Design review of a minibinder against a Copia-like retrotransposon protein

The target was a retrotransposon Copia-like N-terminal domain-containing protein from Magnoliopsida.

Target sequence: MASSSSFSSSSPHYPHPSTLVVANFVTLKLTEANYFLWRKQILCLLESQGLVGFIDGTTPAPAETATTVANDANEGVTNPDYLLWKKSDLLVKGWILGSLSEQVLETVVDRGESTTARDIWECLVSEDYIGITYNNGSGA

Starting binder: DLEAIEKLFKIVKKVLRPMFKDFEKNMPDNENDPEYRERFKFFFRLFLKFKKKERKFKKLKKKAEQ

Folding the sequences together gives this model.
Amino acid sequence: MASSSSFSSSSPHYPHPSTLVVANFVTLKLTEANYFLWRKQILCLLESQGLVGFIDGTTPAPAETATTVANDANEGVTNPDYLLWKKSDLLVKGWILGSLSEQVLETVVDRGESTTARDIWECLVSEDYIGITYNNGSGA
Amino acid sequence: DLEAIEKLFKIVKKVLRPMFKDFEKNMPDNENDPEYRERFKFFFRLFLKFKKKERKFKKLKKKAEQ
């Protein structure tokens, strides 16, 4: 934190709107008949709240544990950035799951906290929508 | 057997994913076309049925591997 952190960068911030009434944005339950309308509403909600990165991969989870050089006494210390990220991920996941009809919800694999909002989204839609062009050549 | 069924699900998914992508790519130009909407609705119903069967298979496979 102290030395090379002459940078004044704050910790990552993950939006977590707590007073939002989602039903005013998403008025449809996803059925076999309304995917495109549902998709527009969900994406509008997520974009307006700065949360679209949780389903398109541009806001990936940070490490679950902090592995700084100074944490030899706490080798498995929970990363506080991960906790903040997880709160926002669960919010997005909850919004998506709450917008599904029972028929659609039956198609979803949800292993509790280990299943991310992106996992749910990919289960519902084509992988290609979410996975279009990560620049995997950026480091290679 | 379980491995053969798993390969079948992977093959079907390889067909369905590009079809879904193609529908989404063409949606801005066609979303008000009744024939396009009916074709997608039929496809999406098939897609949802596939996903439900895949979920059931994954649960069964997990139990068999215990």

All structures and effects on binding described here came from a prediction model, not from experiments.

The first mutant combined K13R, F47L and R55K. Binder Lys13 had no stable contact, Phe47 grazed target Cys123 and Leu124, and Arg55 lay against target Glu106 and Val109, hydrogen-bonding to the Glu106 backbone. The mutant was a better predicted binder and became the template. Arg13 and Leu47 made no lasting contact, but Lys55 bonded to the backbone of both Glu106 and Val108, suggesting that its compact amine suited those carbonyls.

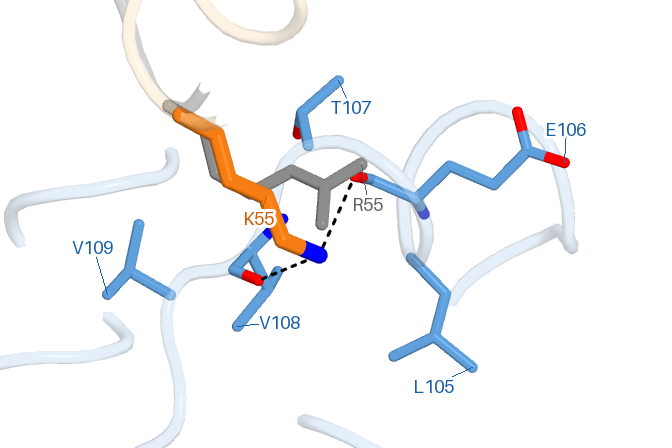
R55K beside target Glu106, Thr107, Val108 and Val109, with the old side chain gray, the new one orange and target residues blue. Each close-up shows one of several predicted models, with close polar atoms joined by dashes; the text follows the consensus of the predictions, so the two can differ.

Y36F, F44L, L48A and K55N came next. Binder Tyr36 had rested on target Phe36, Phe44 on Leu30, Thr31, Glu32 and Tyr35, and Leu48 on Gln103, Val104 and Thr107, while Lys55 held its backbone bonds. Predicted binding was far weaker. The model could not place the binder reliably, perhaps because shrinking Phe44 and Leu48 removed too much hydrophobic surface.

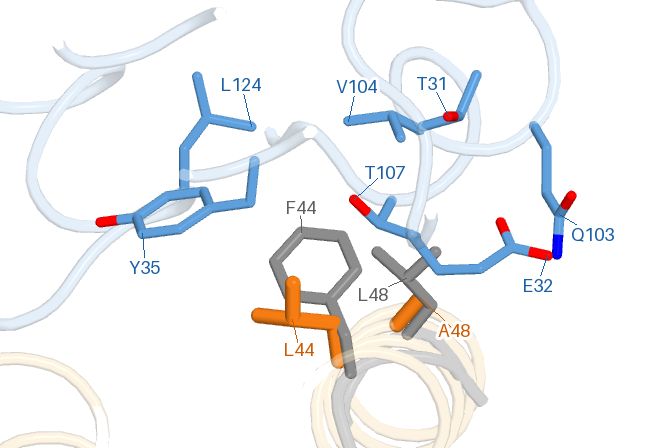
F44L and L48A, overlaid on the template's pose, near target Glu32, Tyr35, Val104 and Thr107.

Another mutant carried R17K, N32D and F50Y. Of these binder positions, only Arg17 had a steady partner, target Glu127. This was a much poorer predicted binder, with no dependable pose. Lysine may have replaced arginine's broad guanidinium group badly, though the other substitutions could have contributed.

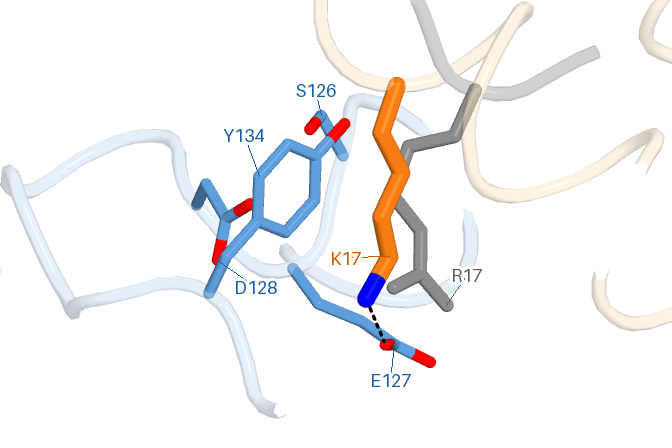
R17K near target Ser126, Glu127 and Asp128.

E31R, F40V and F44H altered the binder's loop and second helix. Glu31 had formed a salt bridge with target Lys40, Phe40 had covered target Tyr35 and Phe36, and Phe44 lay alongside it. The mutant was far less likely to bind, by the model. Its position was uncertain, plausibly because two large nonpolar rings were lost and an arginine would repel target Lys40.

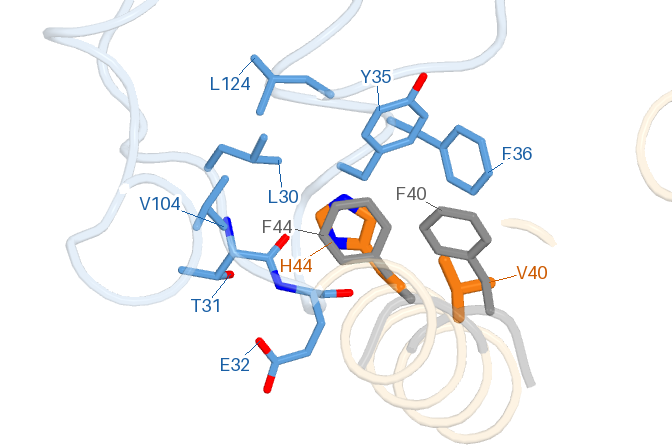
F44H and F40V, overlaid on the template's pose, near target Leu30, Tyr35 and Phe36.

F44L was then paired with K52Y and K55Y. Binder Phe44 had occupied the patch around target Leu30 and Tyr35, while both lysines engaged target Glu106, Lys52 by charge and Lys55 through the backbone. The modelled interface deteriorated sharply, and no convincing complex emerged. Tyrosines could not supply the lysines' charge, and leucine probably filled the patch less well.

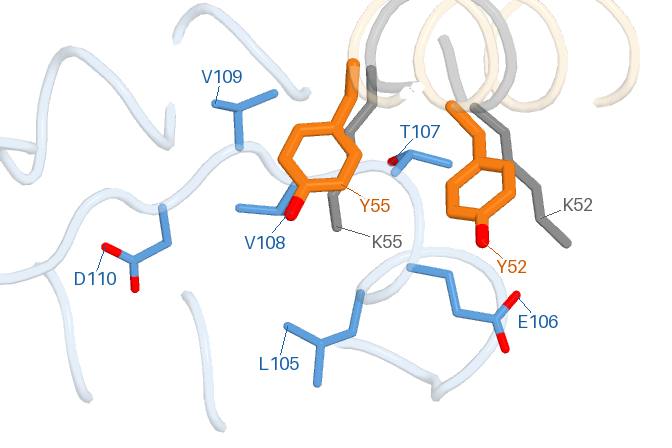
K55Y and K52Y, overlaid on the template's pose, near target Glu106, Thr107 and Val108.

The next substitutions were P18K, R45N and K51V. Binder Pro18 had no regular partner and Arg45 only brushed target Glu32, whereas Lys51 crossed target Thr107 to hydrogen-bond with the backbone of Cys123 and Leu124. The mutant was greatly inferior by the score. No pose was trustworthy; a likely cause was valine, which is short and has no side-chain hydrogen-bond donor.

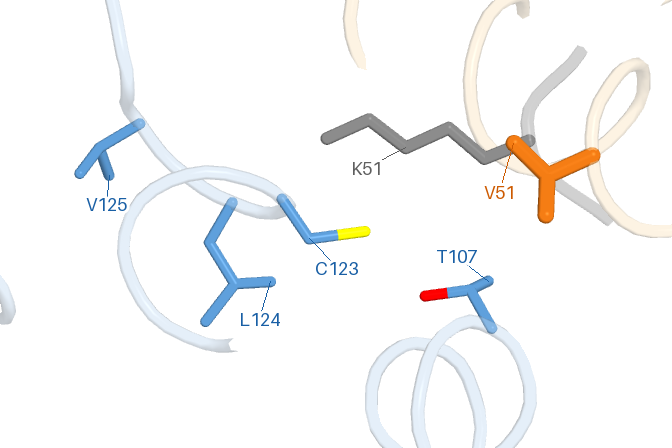
K51V near target Thr107, Cys123 and Leu124.

F23G, F44H and K51R followed. Binder Phe23 had skimmed target Phe36, Phe44 sat against target Leu30 and Tyr35, and Lys51 bonded to the target backbone. Predicted binding was again much weaker, without a settled pose. Glycine may have destabilized the first helix, but every mutant replacing Phe44, with leucine or histidine, had now lost its pose, which suggested a need for that large nonpolar ring.

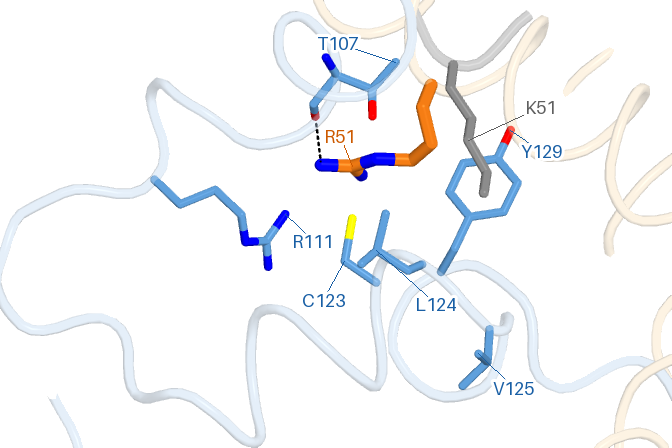
K51R near target Thr107, Cys123, Leu124 and Val125.

One mutant brought together F20Y, N32D, Y36F and R37Q. Binder Phe20 had touched target Tyr35, Val125 and Ser126, and Tyr36 had touched target Phe36; Asn32 and Arg37 had no consistent contacts. The modelled interface improved greatly, and this became the template. In a shifted pose, Tyr20 retained Val125 and Ser126, and binder Phe36 and Gln37 both met target Phe36. Binder Asp32 paired with target Lys40 and binder Glu31 with target Arg39, while binder Glu24 lost its bonds to Tyr35 and Arg39. A more acidic binder surface probably suited this basic patch. N32D and Y36F had each appeared in a much poorer mutant, so their value could not be judged apart from their companions.

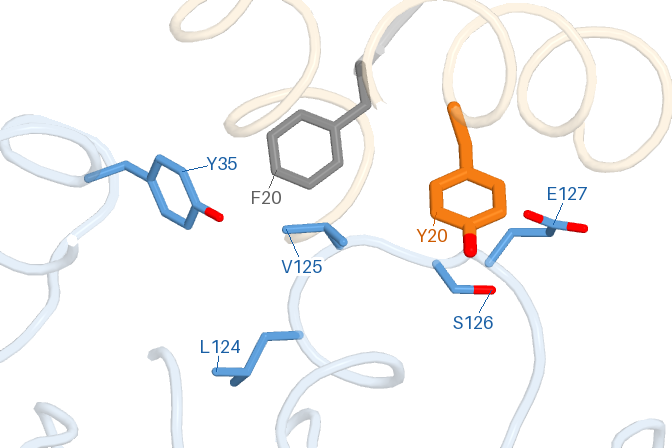
F20Y near target Tyr35, Val125 and Ser126.

R17K, Y20F and K51R were made on this template. Binder Arg17 had formed salt bridges with target Glu127 and Asp128, Tyr20 lay on Val125 and Ser126, and Lys51 bonded to the backbone of Cys123 and Ser126. The result was a far poorer predicted binder. The pose moved: Lys17 kept its bridge to Asp128 but not Glu127, which paired with Arg51 instead, and Phe20 regained target Tyr35. Binder Leu47 left target Val125 and Ser126, so the new contacts may have cost useful packing.

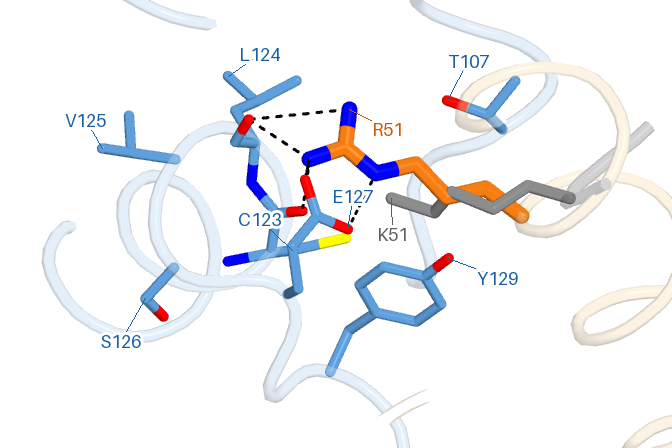
K51R near target Thr107, Cys123, Leu124 and Glu127.

F43I, E54D and K55D all lay in the binder's second helix. Phe43 had only slight contact with target Val125, Glu54 had no steady contact, and Lys55 bonded to the target's Glu106 backbone. By the model, this mutant was much less likely to bind, and its placement was unreliable. Aspartate cannot donate that bond and would presumably be repelled by Glu106.

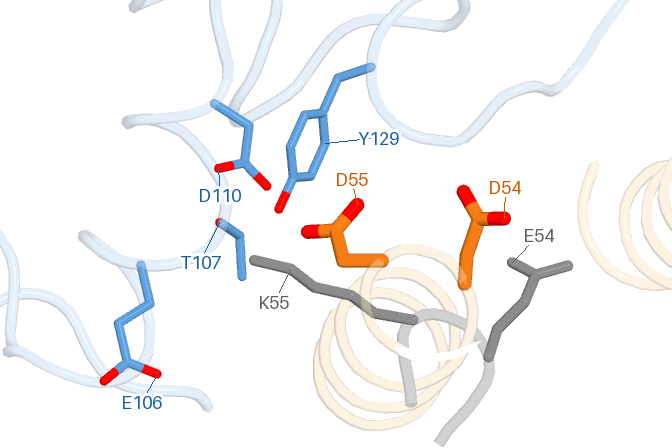
K55D and E54D near target Glu106, Thr107 and Asp110.

Y20F and K51R were tried with V15A and E54K. Binder Val15 and Glu54 had no stable partners, Tyr20 rested on target Val125 and Ser126, and Lys51 reached the target's Cys123 and Ser126 backbone. The mutant was inferior by the score. Phe20 kept the same neighbours, and Arg51 and Lys54 both formed salt bridges with target Glu127. Binder Arg13 and Arg17 lost their bonds to that residue, suggesting that the new charges competed for it.

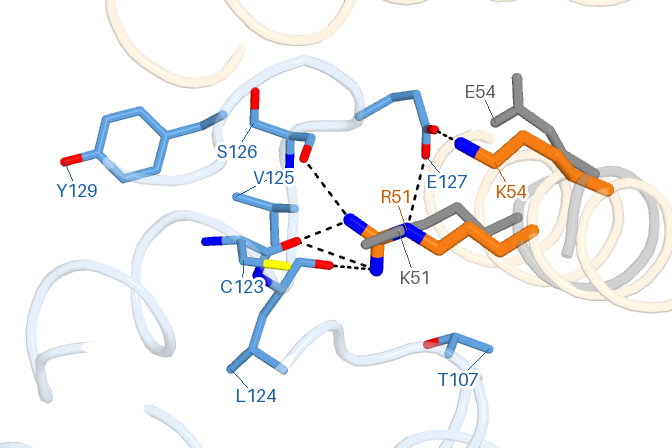
K51R and E54K near target Cys123, Ser126 and Glu127.

R13N, R17H and K58L came next. Binder Arg13 had bonded to the backbone of target Glu127 and paired with Asp128, Arg17 had paired with both, and Lys58 had no lasting contact. Predicted binding was far weaker, with no credible pose. The shorter, largely neutral replacements for the arginines probably left this acidic loop without partners.

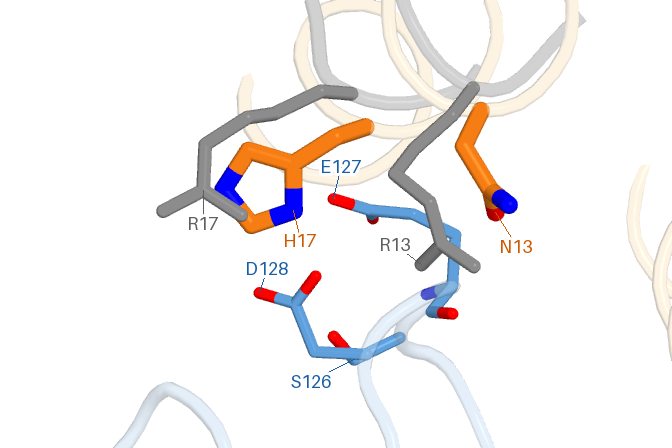
R17H and R13N, overlaid on the template's pose, near target Glu127 and Asp128.

A further mutant held E31S, F40R and K55T. Binder Glu31 had contacted target Phe36 and Arg39, Phe40 had spanned Tyr35, Phe36 and Val125, and Lys55 had bonded to the Glu106 backbone. The modelled interface deteriorated severely. The model found no reliable arrangement, possibly because Arg40 put a charge on a hydrophobic patch near target Arg39 just as the compensating glutamate was removed.

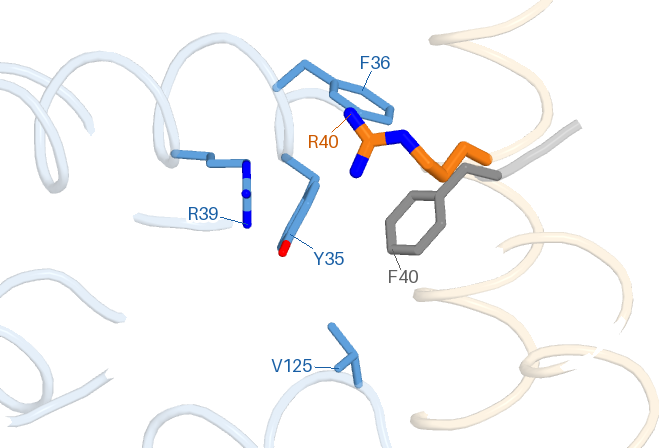
F40R, overlaid on the template's pose, near target Tyr35, Phe36, Arg39 and Val125.

R17Q, R45L and K51R were then combined. Binder Arg17 had paired with target Glu127 and Asp128, Arg45 had leaned on Glu32, and Lys51 had bonded to the Cys123 and Ser126 backbone. This was a much poorer predicted binder. Gln17 hydrogen-bonded to Asp128, Leu45 still touched Glu32, and Arg51 added a backbone bond to Leu124. Losing Arg17's salt bridges was a plausible cause, although every mutant containing K51R had also fallen behind its template.

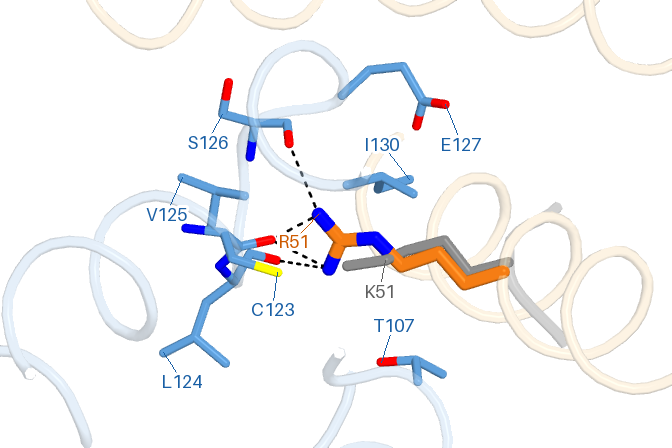
K51R near target Thr107, Cys123, Leu124 and Ser126.

L16R, Y20I, M27V and L48M involved both binder helices. Leu16 had touched target Glu127, Tyr20 had met Val125 and Ser126, Met27 had met Phe36 and Arg39, and Leu48 had met Glu32, Val104 and Thr107. The model rated the mutant far less likely to bind and gave no firm pose. Isoleucine and valine may have lacked the reach of the residues they replaced, but the substitutions could not be separated.

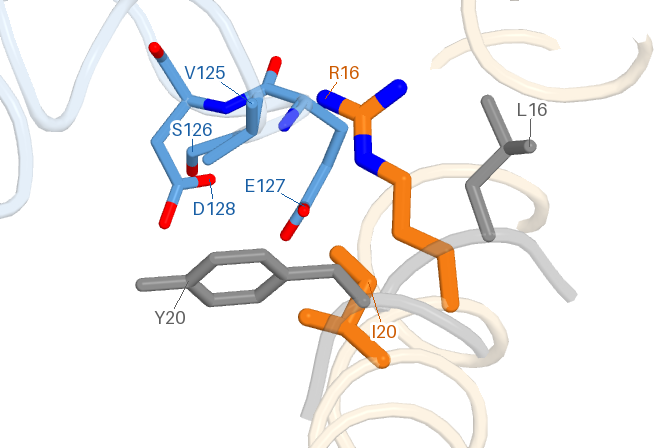
Y20I and L16R, overlaid on the template's pose, near target Val125, Ser126 and Glu127.

K41L, F43Y and R45K were made together. Binder Lys41 had grazed target Glu32 and Ala33, Phe43 had grazed Val125, and Arg45 lay against Glu32. Predicted binding was stronger, and the substitutions were kept. Leu41 joined the cluster on target Phe36, Tyr43 hydrogen-bonded to the Val125 backbone, and Lys45 stayed on Glu32. Turning marginal contacts into packing and a hydrogen bond probably outweighed the loss of binder Arg17's salt bridge to target Asp128.

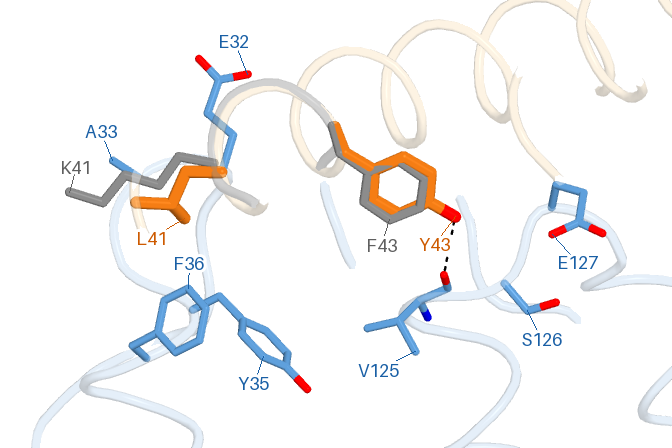
K41L and F43Y near target Ala33, Phe36 and Val125.

That mutant was the best design overall, a far better predicted binder than the start, with a confidently modelled interface. It carried K13R, F20Y, N32D, Y36F, R37Q, K41L, F43Y, R45K, F47L and R55K.

Final binder: DLEAIEKLFKIVRKVLRPMYKDFEKNMPDNEDDPEFQERFLFYFKLLLKFKKKEKKFKKLKKKAEQ

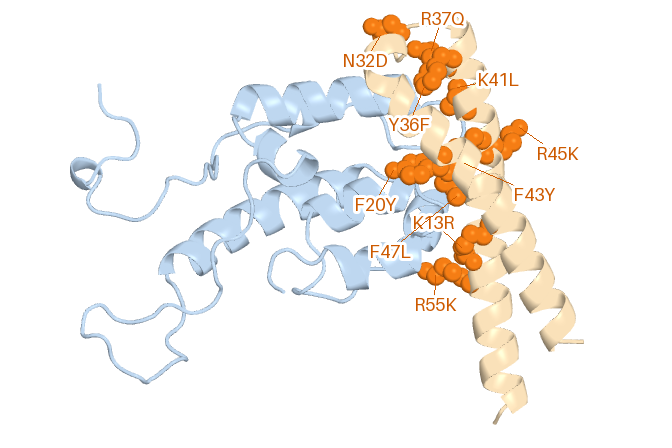
The final complex, with the target pale blue, the binder pale orange and side chains that differ from the start as orange spheres.

The predictions favored a hydrophobic centre on the binder: Phe40 and Phe44 over target Leu30, Tyr35, Phe36 and Val125, with Met27, Phe36 and Leu41 around target Phe36, and Leu48 against Val104 and Thr107. Tyrosines at binder positions 20 and 43 suited the edge at target Val125, with Tyr43 bonding to its backbone. Around this centre, the model preferred arginines at 13 and 17 for target Glu127, acids at 31 and 32 for target Arg39 and Lys40, and lysines at 51 and 55 for the target backbone near Cys123 and Glu106.

The predictions disfavored mutants with smaller or polar residues at binder positions 40 and 44, any replacement of Arg17 or Lys51, or a neutral or acidic residue at 55. Even conservative lysine and arginine exchanges at 17 and 51 appeared only in poorer predicted binders. Because every mutant combined several substitutions, these preferences remain inferences from recurring patterns.